Tuning a nanobody against a phage tail protein

The starting design is a 121-residue nanobody (VHH) that sits against a helix near the beginning of its target, a phage tail protein, and a loop near the end. All structures and binding outcomes here are computational estimates, and none has been measured.

Target sequence: MALTEQERAVLLARLDEAREALHQMELGRAEISLSYNGESVTYAAANIGALRQYVRDLEAKLGLRRFARARSRGVIFG

Starting nanobody: QVQLVESGGGLVQAGGSLRLSCAASGYIFRIKVQGWFRQAPGKEREGVAAMFLRDGEELYADSVKGRFTISRDKGKNTVYLQMDSLKPEDTATYYCAAFYLTSSGKADGQWGQGTQVTVSS

Co-folded model of the target and the binder:
């Protein structure tokens, strides 16, 4: 299904926020709340899997995703 | 409040390379994501690559995987798209875009004027 430009902008902005929240929780933050256009969801250890899935769902809807690129493999592993 | 100026398009033979540039100015500290989109005649505009400015994370469309690289120069507030191994199907108008979230949680964005990339076979 084709995205409108506005829908794409919303998804990208939400993906940025969700990625940061997930990062903070993986670093040990106990709770993070995200707001979705007037709704709020609180994530904690019990539902962090839902946040991970949300990130994946946003990427899928955008048709954009991360790819491992080999350029850092040899340098980092040294 | 944000102005985007893109450049670097042109005509190139299949297998060739181009580098697009997108300089951002104005109220740039609000920008969360900067990226590249493209639209061929009669087709929907599609995402090509995006960079999350907080941590530099890069996203790409499957169709450009391994051929295109998004990068930035923080000192010049400029994002680049290096396009290698170009194919005729990459022919499109390429748009730079910047996206941010308002305080009410609504998304907004700015688009460049577009730059044409034409890849001949």
């Amino acid at each position: 299904m084709a995205l409108t430009e506005q829908e794409r902008a919303v998804l990208l902005a939400r993906l940025d926020e969700a990625r940061e929240a997930l990062h903070q929780m993986e670093l040990g933050r106990a709770e993070i709340s995200l707001s979705y256009n007037g709704e709020s969801v609180t994530y904690a250890a019990a539902n962090i899997g839902a946040l991970r899935q949300y990130v994946r769902d946003l990427e899928a809807k955008l048709g954009l995703r991360r790819f491992a690129r080999a350029r850092s493999r040899g340098v980092i592993f040294g | 409040q944000v102005q985007l100026v893109e450049s670097g398009g042109g005509l190139v033979q299949a297998g060739g390379s181009l580098r697009l540039s997108c300089a951002a100015s104005g109220y740039i500290f609000r920008i969360k994501v900067q990226g590249w989109f493209r639209q061929a005649p009669g087709k929907e505009r599609e995402g090509v690559a995006a960079m999350f400015l907080r941590d530099g994370e890069e996203l790409y469309a499957d169709s450009v995987k391994g051929r295109f690289t998004i990068s930035r120069d923080k000192g010049k507030n400029t994002v680049y798209l290096q396009m290698d191994s170009l194919k005729p199907e990459d022919t499109a108008t390429y748009y730079c875009a910047a996206f941010y979230l308002t305080s009410s949680g609504k998304a907004d964005g700015q688009w460049g004027q577009g730059t044409q990339v034409t890849v001949s076979s």

Numbering is sequential along each chain, with no antibody scheme. The binder's Val33 in CDR1, Phe52 in CDR2, and Phe99 and Ala107 in CDR3 lie along the target helix between Gln6 and Arg19. Its Leu59 and Tyr60 meet the target loop from Leu64 to Phe67, and charged CDR2 and framework residues add salt bridges. Each round mutates the binder, starting from the best design so far, called the baseline.

In round 1, what does Ala107Pro do, given that this CDR3 alanine touches target Ala9 and Val10 and makes a backbone hydrogen bond to target Gln6? It is predicted to improve binding and enters the baseline. Proline keeps those contacts and also reaches target Ala13. Its ring probably suits this patch of small nonpolar side chains, and it may stiffen CDR3 as well.

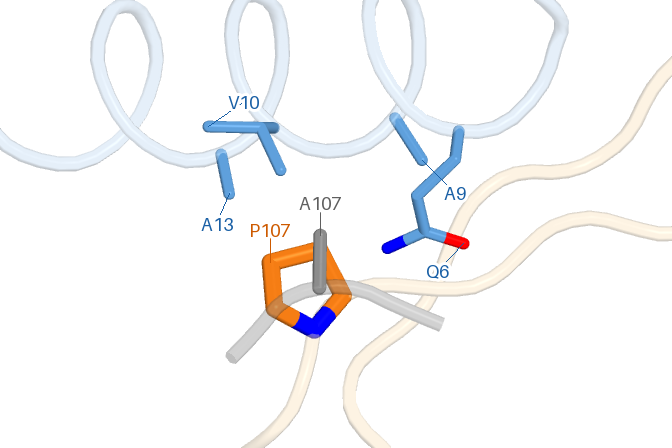
Ala107Pro beside target Gln6, Ala9, Val10 and Ala13, with the old side chain gray, the new one orange and target residues blue. Each close-up shows one of several predicted models, with close polar atoms joined by dashes; a bond that most other predictions lack is treated as absent in the text.

The binder's Phe52 rests on target Leu15, Asp16 and Arg19, and its Phe99 on target Ala9 and Leu12. How does Phe52Ile/Phe99Trp fare? Predicted binding is far weaker, and the variant cannot be placed reliably on the target. Removing one ring may leave a gap and enlarging the other may cause crowding, but this round cannot separate the two.

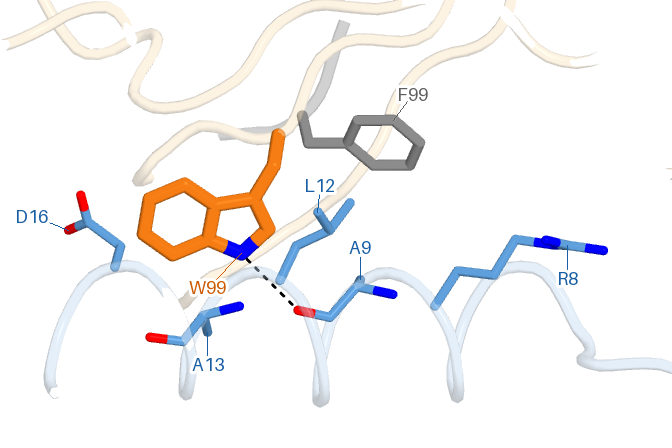
Phe99Trp with target Arg8, Ala9, Leu12, Ala13 and Asp16.

What about Val33Trp/Phe52Asp, which changes the same phenylalanine and a CDR1 valine that grazes target Leu12? This pair ranks far lower, with no dependable model of the complex. Aspartate would put a negative charge near target Asp16, and tryptophan may be too large for the valine's space.

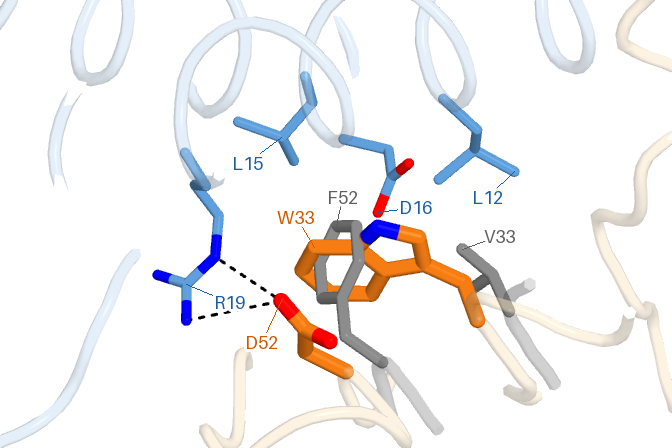
Phe52Asp and Val33Trp near target Leu12, Leu15, Asp16 and Arg19.

Leu59 in CDR2 lies against target Leu64, Arg65 and Arg66, while the binder's Phe99 and Pro107 cover the helix around target Ala9. What follows from Leu59Ser/Phe99Tyr/Pro107Thr? The variant is predicted to bind much more weakly, and its position is uncertain. Each mutation brings a hydroxyl to a site of nonpolar packing, which could be costly without a hydrogen-bond partner.

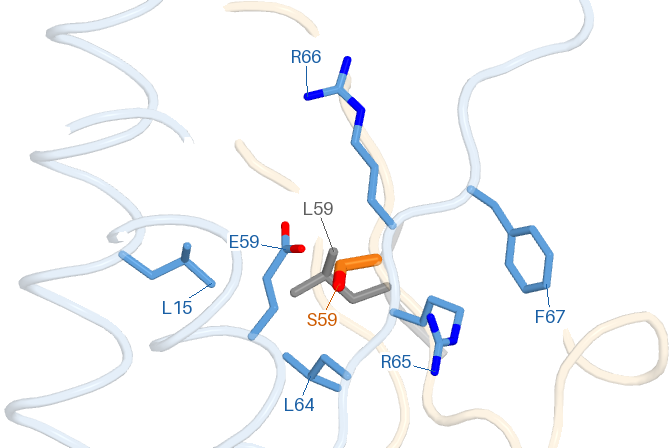
Leu59Ser with target Leu15, Glu59 and Leu64 through Phe67.

Ala50 in CDR2 lightly touches target Leu64, and Asp108 in CDR3 skims target Gln6 and Ala9. Where does Ala50Leu/Pro107Ala/Asp108Asn rank, with the proline over target Ala13 also replaced? It ranks lower, and its contacts cannot be read with confidence. Undoing round 1 plausibly explains some of the loss, though the other mutations may contribute.

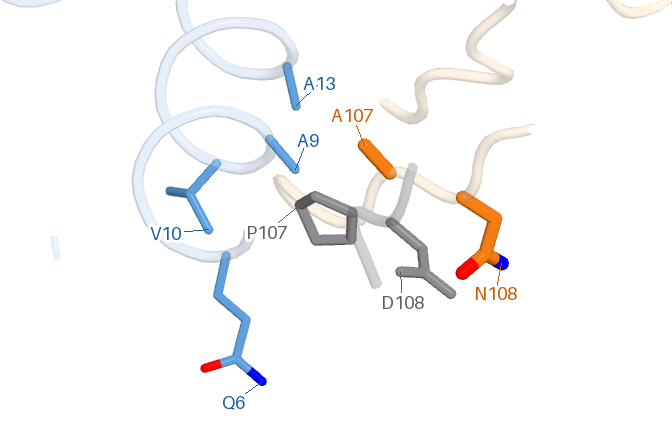
Pro107Ala and Asp108Asn beside target Gln6, Ala9, Val10 and Ala13.

Arg30 in CDR1 has no lasting contact, whereas Glu57 in CDR2 lies against target Arg19 and Arg66 and forms a salt bridge with the latter. What is the effect of Arg30Leu/Glu57Asp? Predicted binding is stronger, and both mutations are carried forward. Asp57 forms salt bridges with both target arginines, while Leu30 finds no steady partner. The shorter acid may fit better between the positive charges, although neither mutation is tested alone.

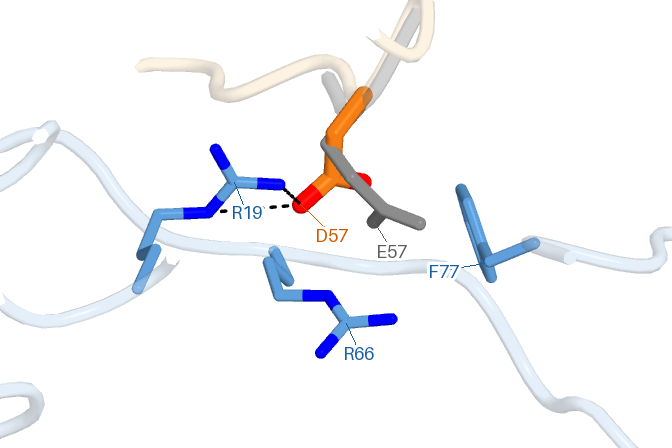
Glu57Asp with target Arg19, Arg66 and Phe77.

How does the interface respond to Leu59Trp/Pro107Leu, which enlarges the leucine on target Leu64 through Arg66 and the proline on target Ala9, Val10 and Ala13? The pair is predicted to impair binding severely, and no trustworthy arrangement emerges. One or both sites may lack room, and CDR3 also loses the proline's rigidity.

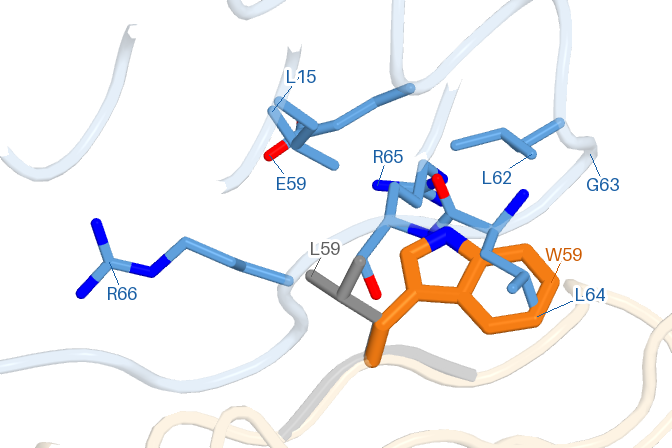
Leu59Trp overlaid on the earlier design's pose, near target Leu15, Glu59 and Leu62 through Arg66.

Gly109 in CDR3 only brushes target Ala9. What comes of Gly109Ser? The variant is predicted to bind more tightly and becomes the baseline. Serine makes just faint contact with target Glu5 and Ala9, so the contacts do not explain the gain. Replacing a flexible glycine may help CDR3 hold its shape.

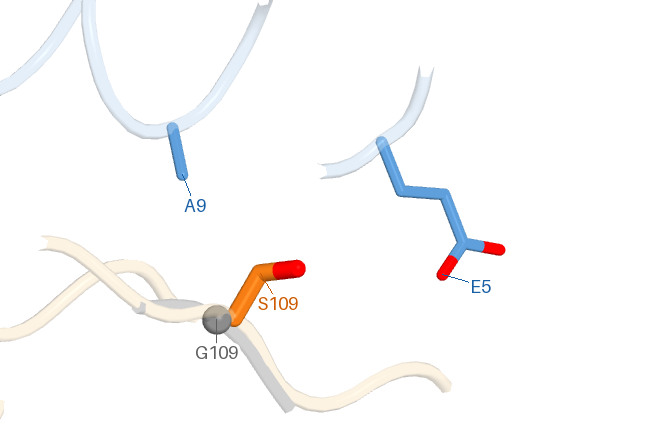
Gly109Ser near target Glu5 and Ala9.

The binder's Ile31 and Lys106 have no regular partners on the target, and its Leu101 just reaches target Ala13. How does Ile31Val/Leu101Ile/Lys106Leu compare? Predicted binding is about the same, so the baseline stays. Ile101 keeps the marginal contact and the other two gain none, which suggests that these side chains contribute little.

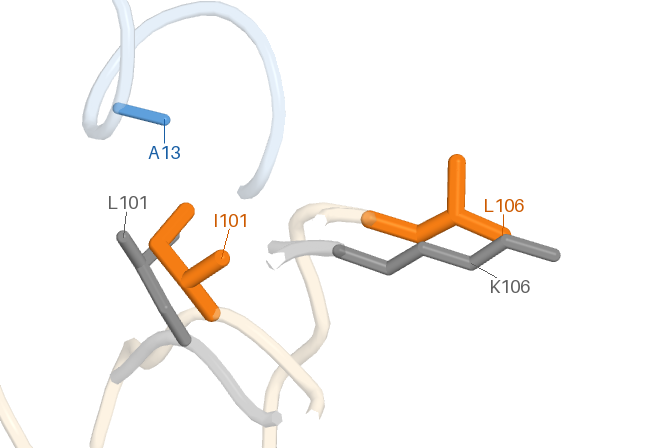
Leu101Ile and Lys106Leu with target Ala13.

What happens with Phe52Leu/Leu59Met/Phe99Leu, which replaces both rings along the target helix from Arg8 to Arg19 and the leucine on the target loop? The design ranks far lower and has no well-defined placement. All three replacements are hydrophobic, so shape or aromatic character seems to matter at one or more of these sites.

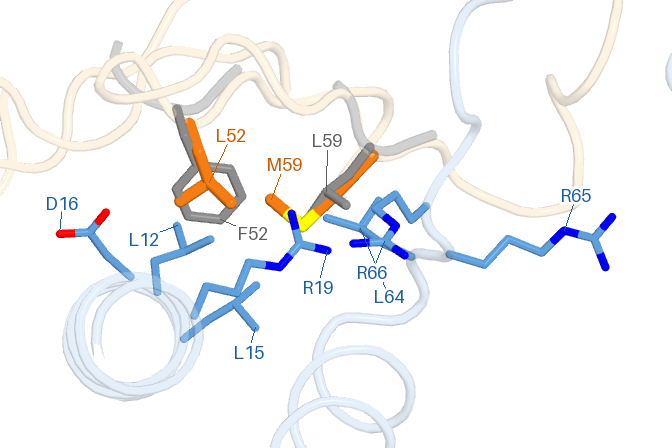
Leu59Met and Phe52Leu among target Leu12, Leu15, Asp16, Arg19 and Leu64 through Arg66.

What does Phe52Ile do alone, at the site facing target Leu15, Asp16 and Arg19? It is predicted to impair binding greatly, leaving no reliable complex to inspect. This mutation is therefore enough for a large loss without the Phe99Trp that accompanies it in round 2. A branched aliphatic group probably cannot span the helix surface as the flat ring does.

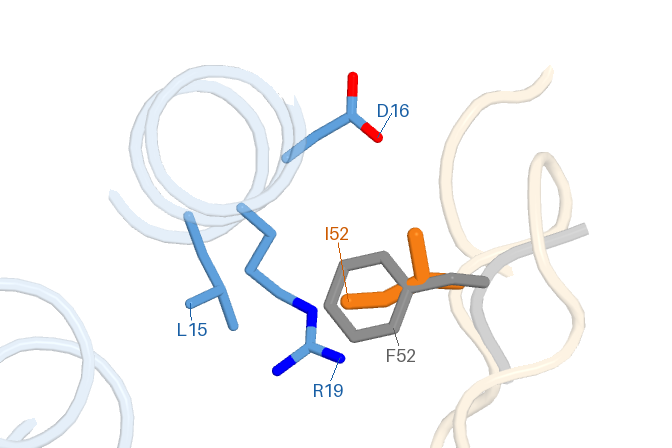
Phe52Ile facing target Leu15, Asp16 and Arg19.

And what does Ile31Val do alone, at a CDR1 position with no steady contact? Predicted binding is essentially unchanged, and the mutation is not kept. Valine does not engage the target either, in agreement with round 9.

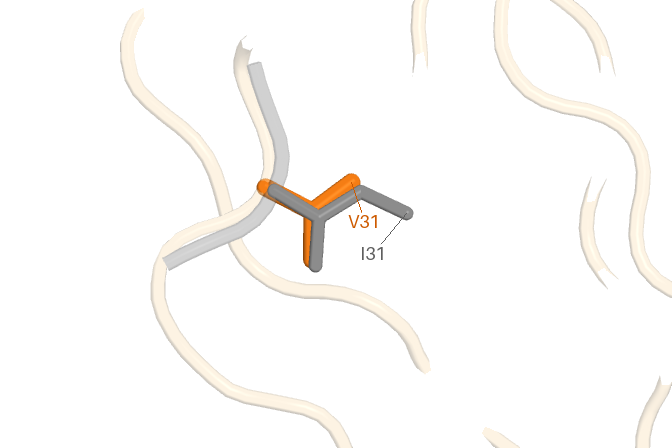
Ile31Val, with no target residue close enough to be drawn.

Lys32 in CDR1 grazes target Asp16, Leu53 in CDR2 has no consistent contact, and Asp108 in CDR3 lightly meets target Gln6 and Ala9. How does Lys32Tyr/Leu53Ser/Asp108Ser fare? It ranks higher, and all three mutations join the baseline. Tyr32 hydrogen-bonds to the backbone of target Ala9 and lies across target Leu12, Ala13 and Asp16, while the serines add no contacts. Elsewhere, the binder's Val33 settles onto target Leu12, its Arg54 onto target Glu20, and its Arg45 gains a backbone hydrogen bond to target Arg8. Tyrosine, with a ring for packing and a hydroxyl for bonding, is a plausible contributor, but its share is not isolated.

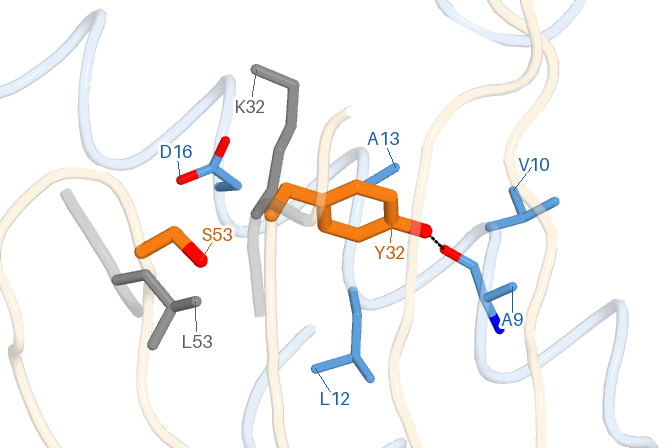
Lys32Tyr and Leu53Ser with target Ala9, Val10, Leu12, Ala13 and Asp16.

The binder's Leu59 still rests on the target loop, and its Pro107 meets target Gln6, Ala9, Val10 and Ala13. What results from Leu59Ile/Pro107Ser? Predicted binding is much weaker, and the new contacts are uncertain. Isoleucine branches closer to the backbone than leucine, and serine lacks proline's nonpolar ring, so either could disturb the fit.

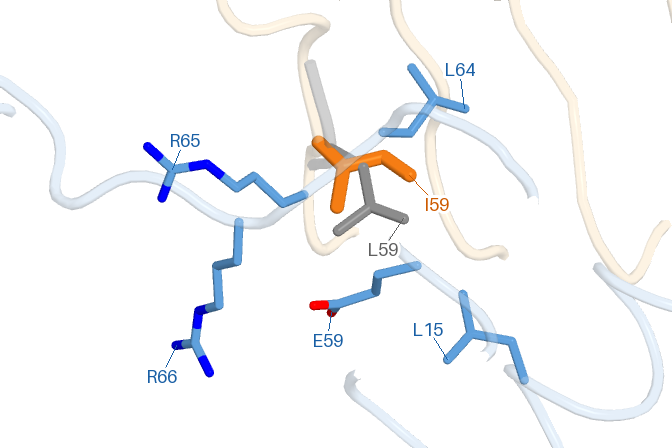
Leu59Ile superimposed on the earlier design's pose, beside target Leu15, Glu59 and Leu64 through Arg66.

In CDR3, Thr102 has no stable contact and Lys106 now brushes target Gln6. Where does Thr102Asp/Lys106Ile rank? It is about level with the baseline and is set aside. Asp102 finds no partner, and Ile106 keeps the light touch. The binder's Glu44 and Arg45 lose hydrogen bonds to target Ala2 and Arg8, respectively, apparently at little cost.

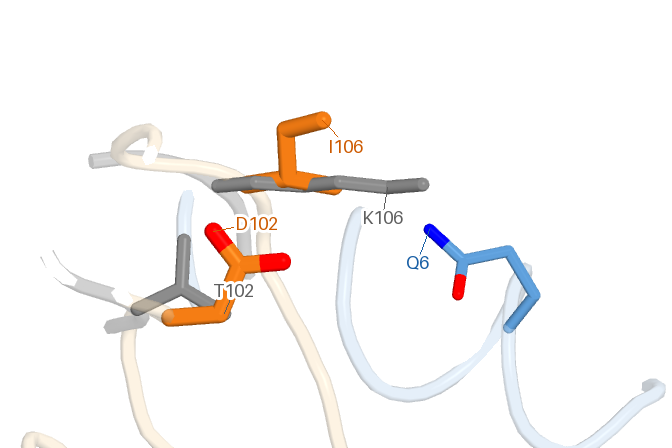
Lys106Ile and Thr102Asp with target Gln6.

What if Phe52Gln puts a neutral polar group where the ring meets target Leu15, Asp16 and Arg19? The variant is predicted to bind far more weakly and takes no convincing position. As with isoleucine, the likely cause is loss of the broad aromatic face, which a flexible amide cannot supply.

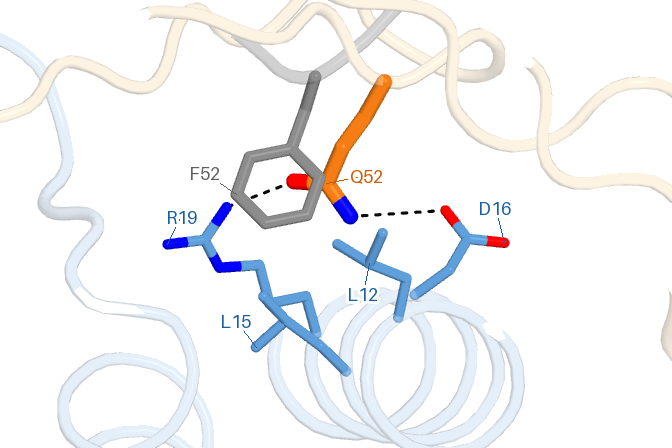
Phe52Gln near target Leu12, Leu15, Asp16 and Arg19.

In CDR2, Arg54 forms a salt bridge with target Asp16 and leans on target Glu20, while Asp55 pairs with target Arg19. What does Arg54His/Asp55Glu do? It is predicted to impair binding sharply. His54 hydrogen-bonds to target Glu20 and Glu55 to target His23, but both salt bridges are gone, and Glu55 sits near the like charge of target Glu20. These electrostatic changes probably explain the loss. The hydrogen bonds from the binder's Glu44 and Arg45 also disappear, but round 15 loses them with no clear penalty.

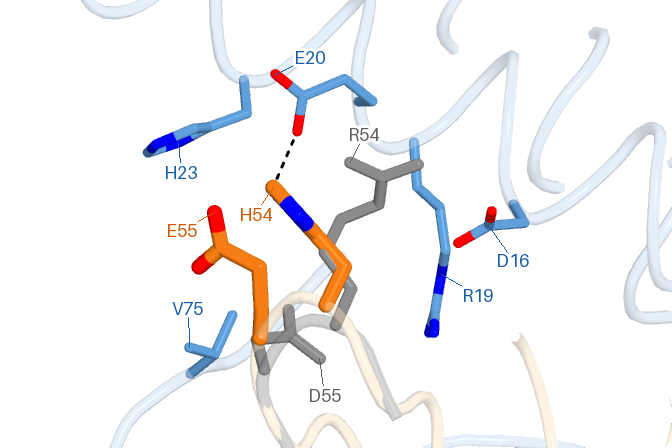
Asp55Glu and Arg54His with target Asp16, Arg19, Glu20 and His23.

The binder's Glu58 makes glancing contact with target Arg65, Arg66 and Arg69, next to where Leu59 meets the same loop. How does Glu58Leu/Leu59Tyr compare? It ranks far lower, and the complex cannot be modelled with confidence. Removing an acid near these arginines may weaken attraction, and tyrosine may be too bulky for the leucine's place.

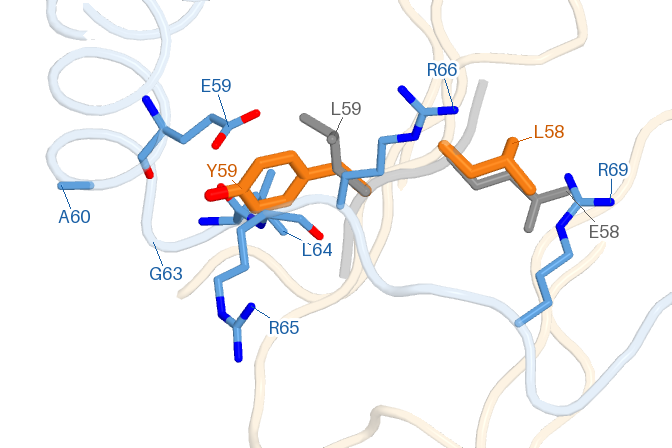
Leu59Tyr and Glu58Leu laid onto the earlier design's pose, near target Leu64, Arg65, Arg66 and Arg69.

The best design is the one from round 13, which carries Arg30Leu/Lys32Tyr/Leu53Ser/Glu57Asp/Ala107Pro/Asp108Ser/Gly109Ser. It ranks far higher than the start, and its interface is predicted with confidence.

Final nanobody: QVQLVESGGGLVQAGGSLRLSCAASGYIFLIYVQGWFRQAPGKEREGVAAMFSRDGDELYADSVKGRFTISRDKGKNTVYLQMDSLKPEDTATYYCAAFYLTSSGKPSSQWGQGTQVTVSS

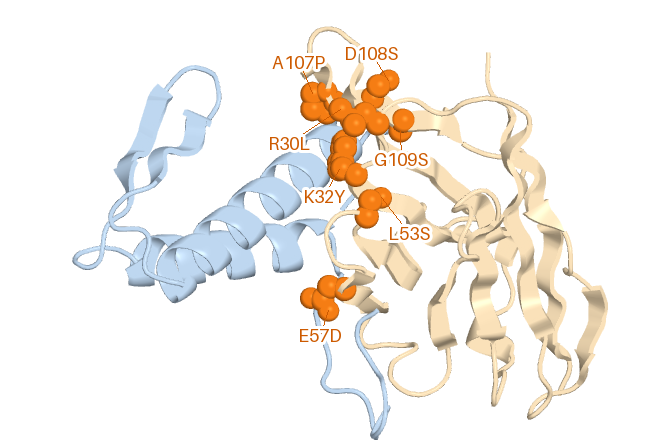
The whole final complex, with the target pale blue, the binder pale orange and side chains that differ from the start as orange spheres.

Against this target, the predictions favor a binder that covers the helix with rings. The clearest case is Phe52 over target Leu15, Asp16 and Arg19, where both single replacements rank far lower. Pro107 is preferred to alanine over target Ala9, Val10 and Ala13, and the binder's Phe99 and Tyr32 complete the cover around target Leu12. On the target loop, the favored design has Leu59, beside a backbone hydrogen bond from its Tyr60 to target Arg65. Every variant that replaces Leu59 or Phe99 ranks far lower, although each also carries other mutations.

The predictions also favor matched charges: binder Arg54 against target Asp16, binder Asp55 and Asp57 against target Arg19, and Asp57 against target Arg66 as well. At the edge of the site, serine is preferred to glycine at binder position 109, while the mutations tried at 31, 101, 102 and 106 make little difference. The changes to avoid are removing the ring at 52, reshaping the packing residues at 59, 99 and 107, and breaking the CDR2 salt bridges while bringing an acid close to target Glu20.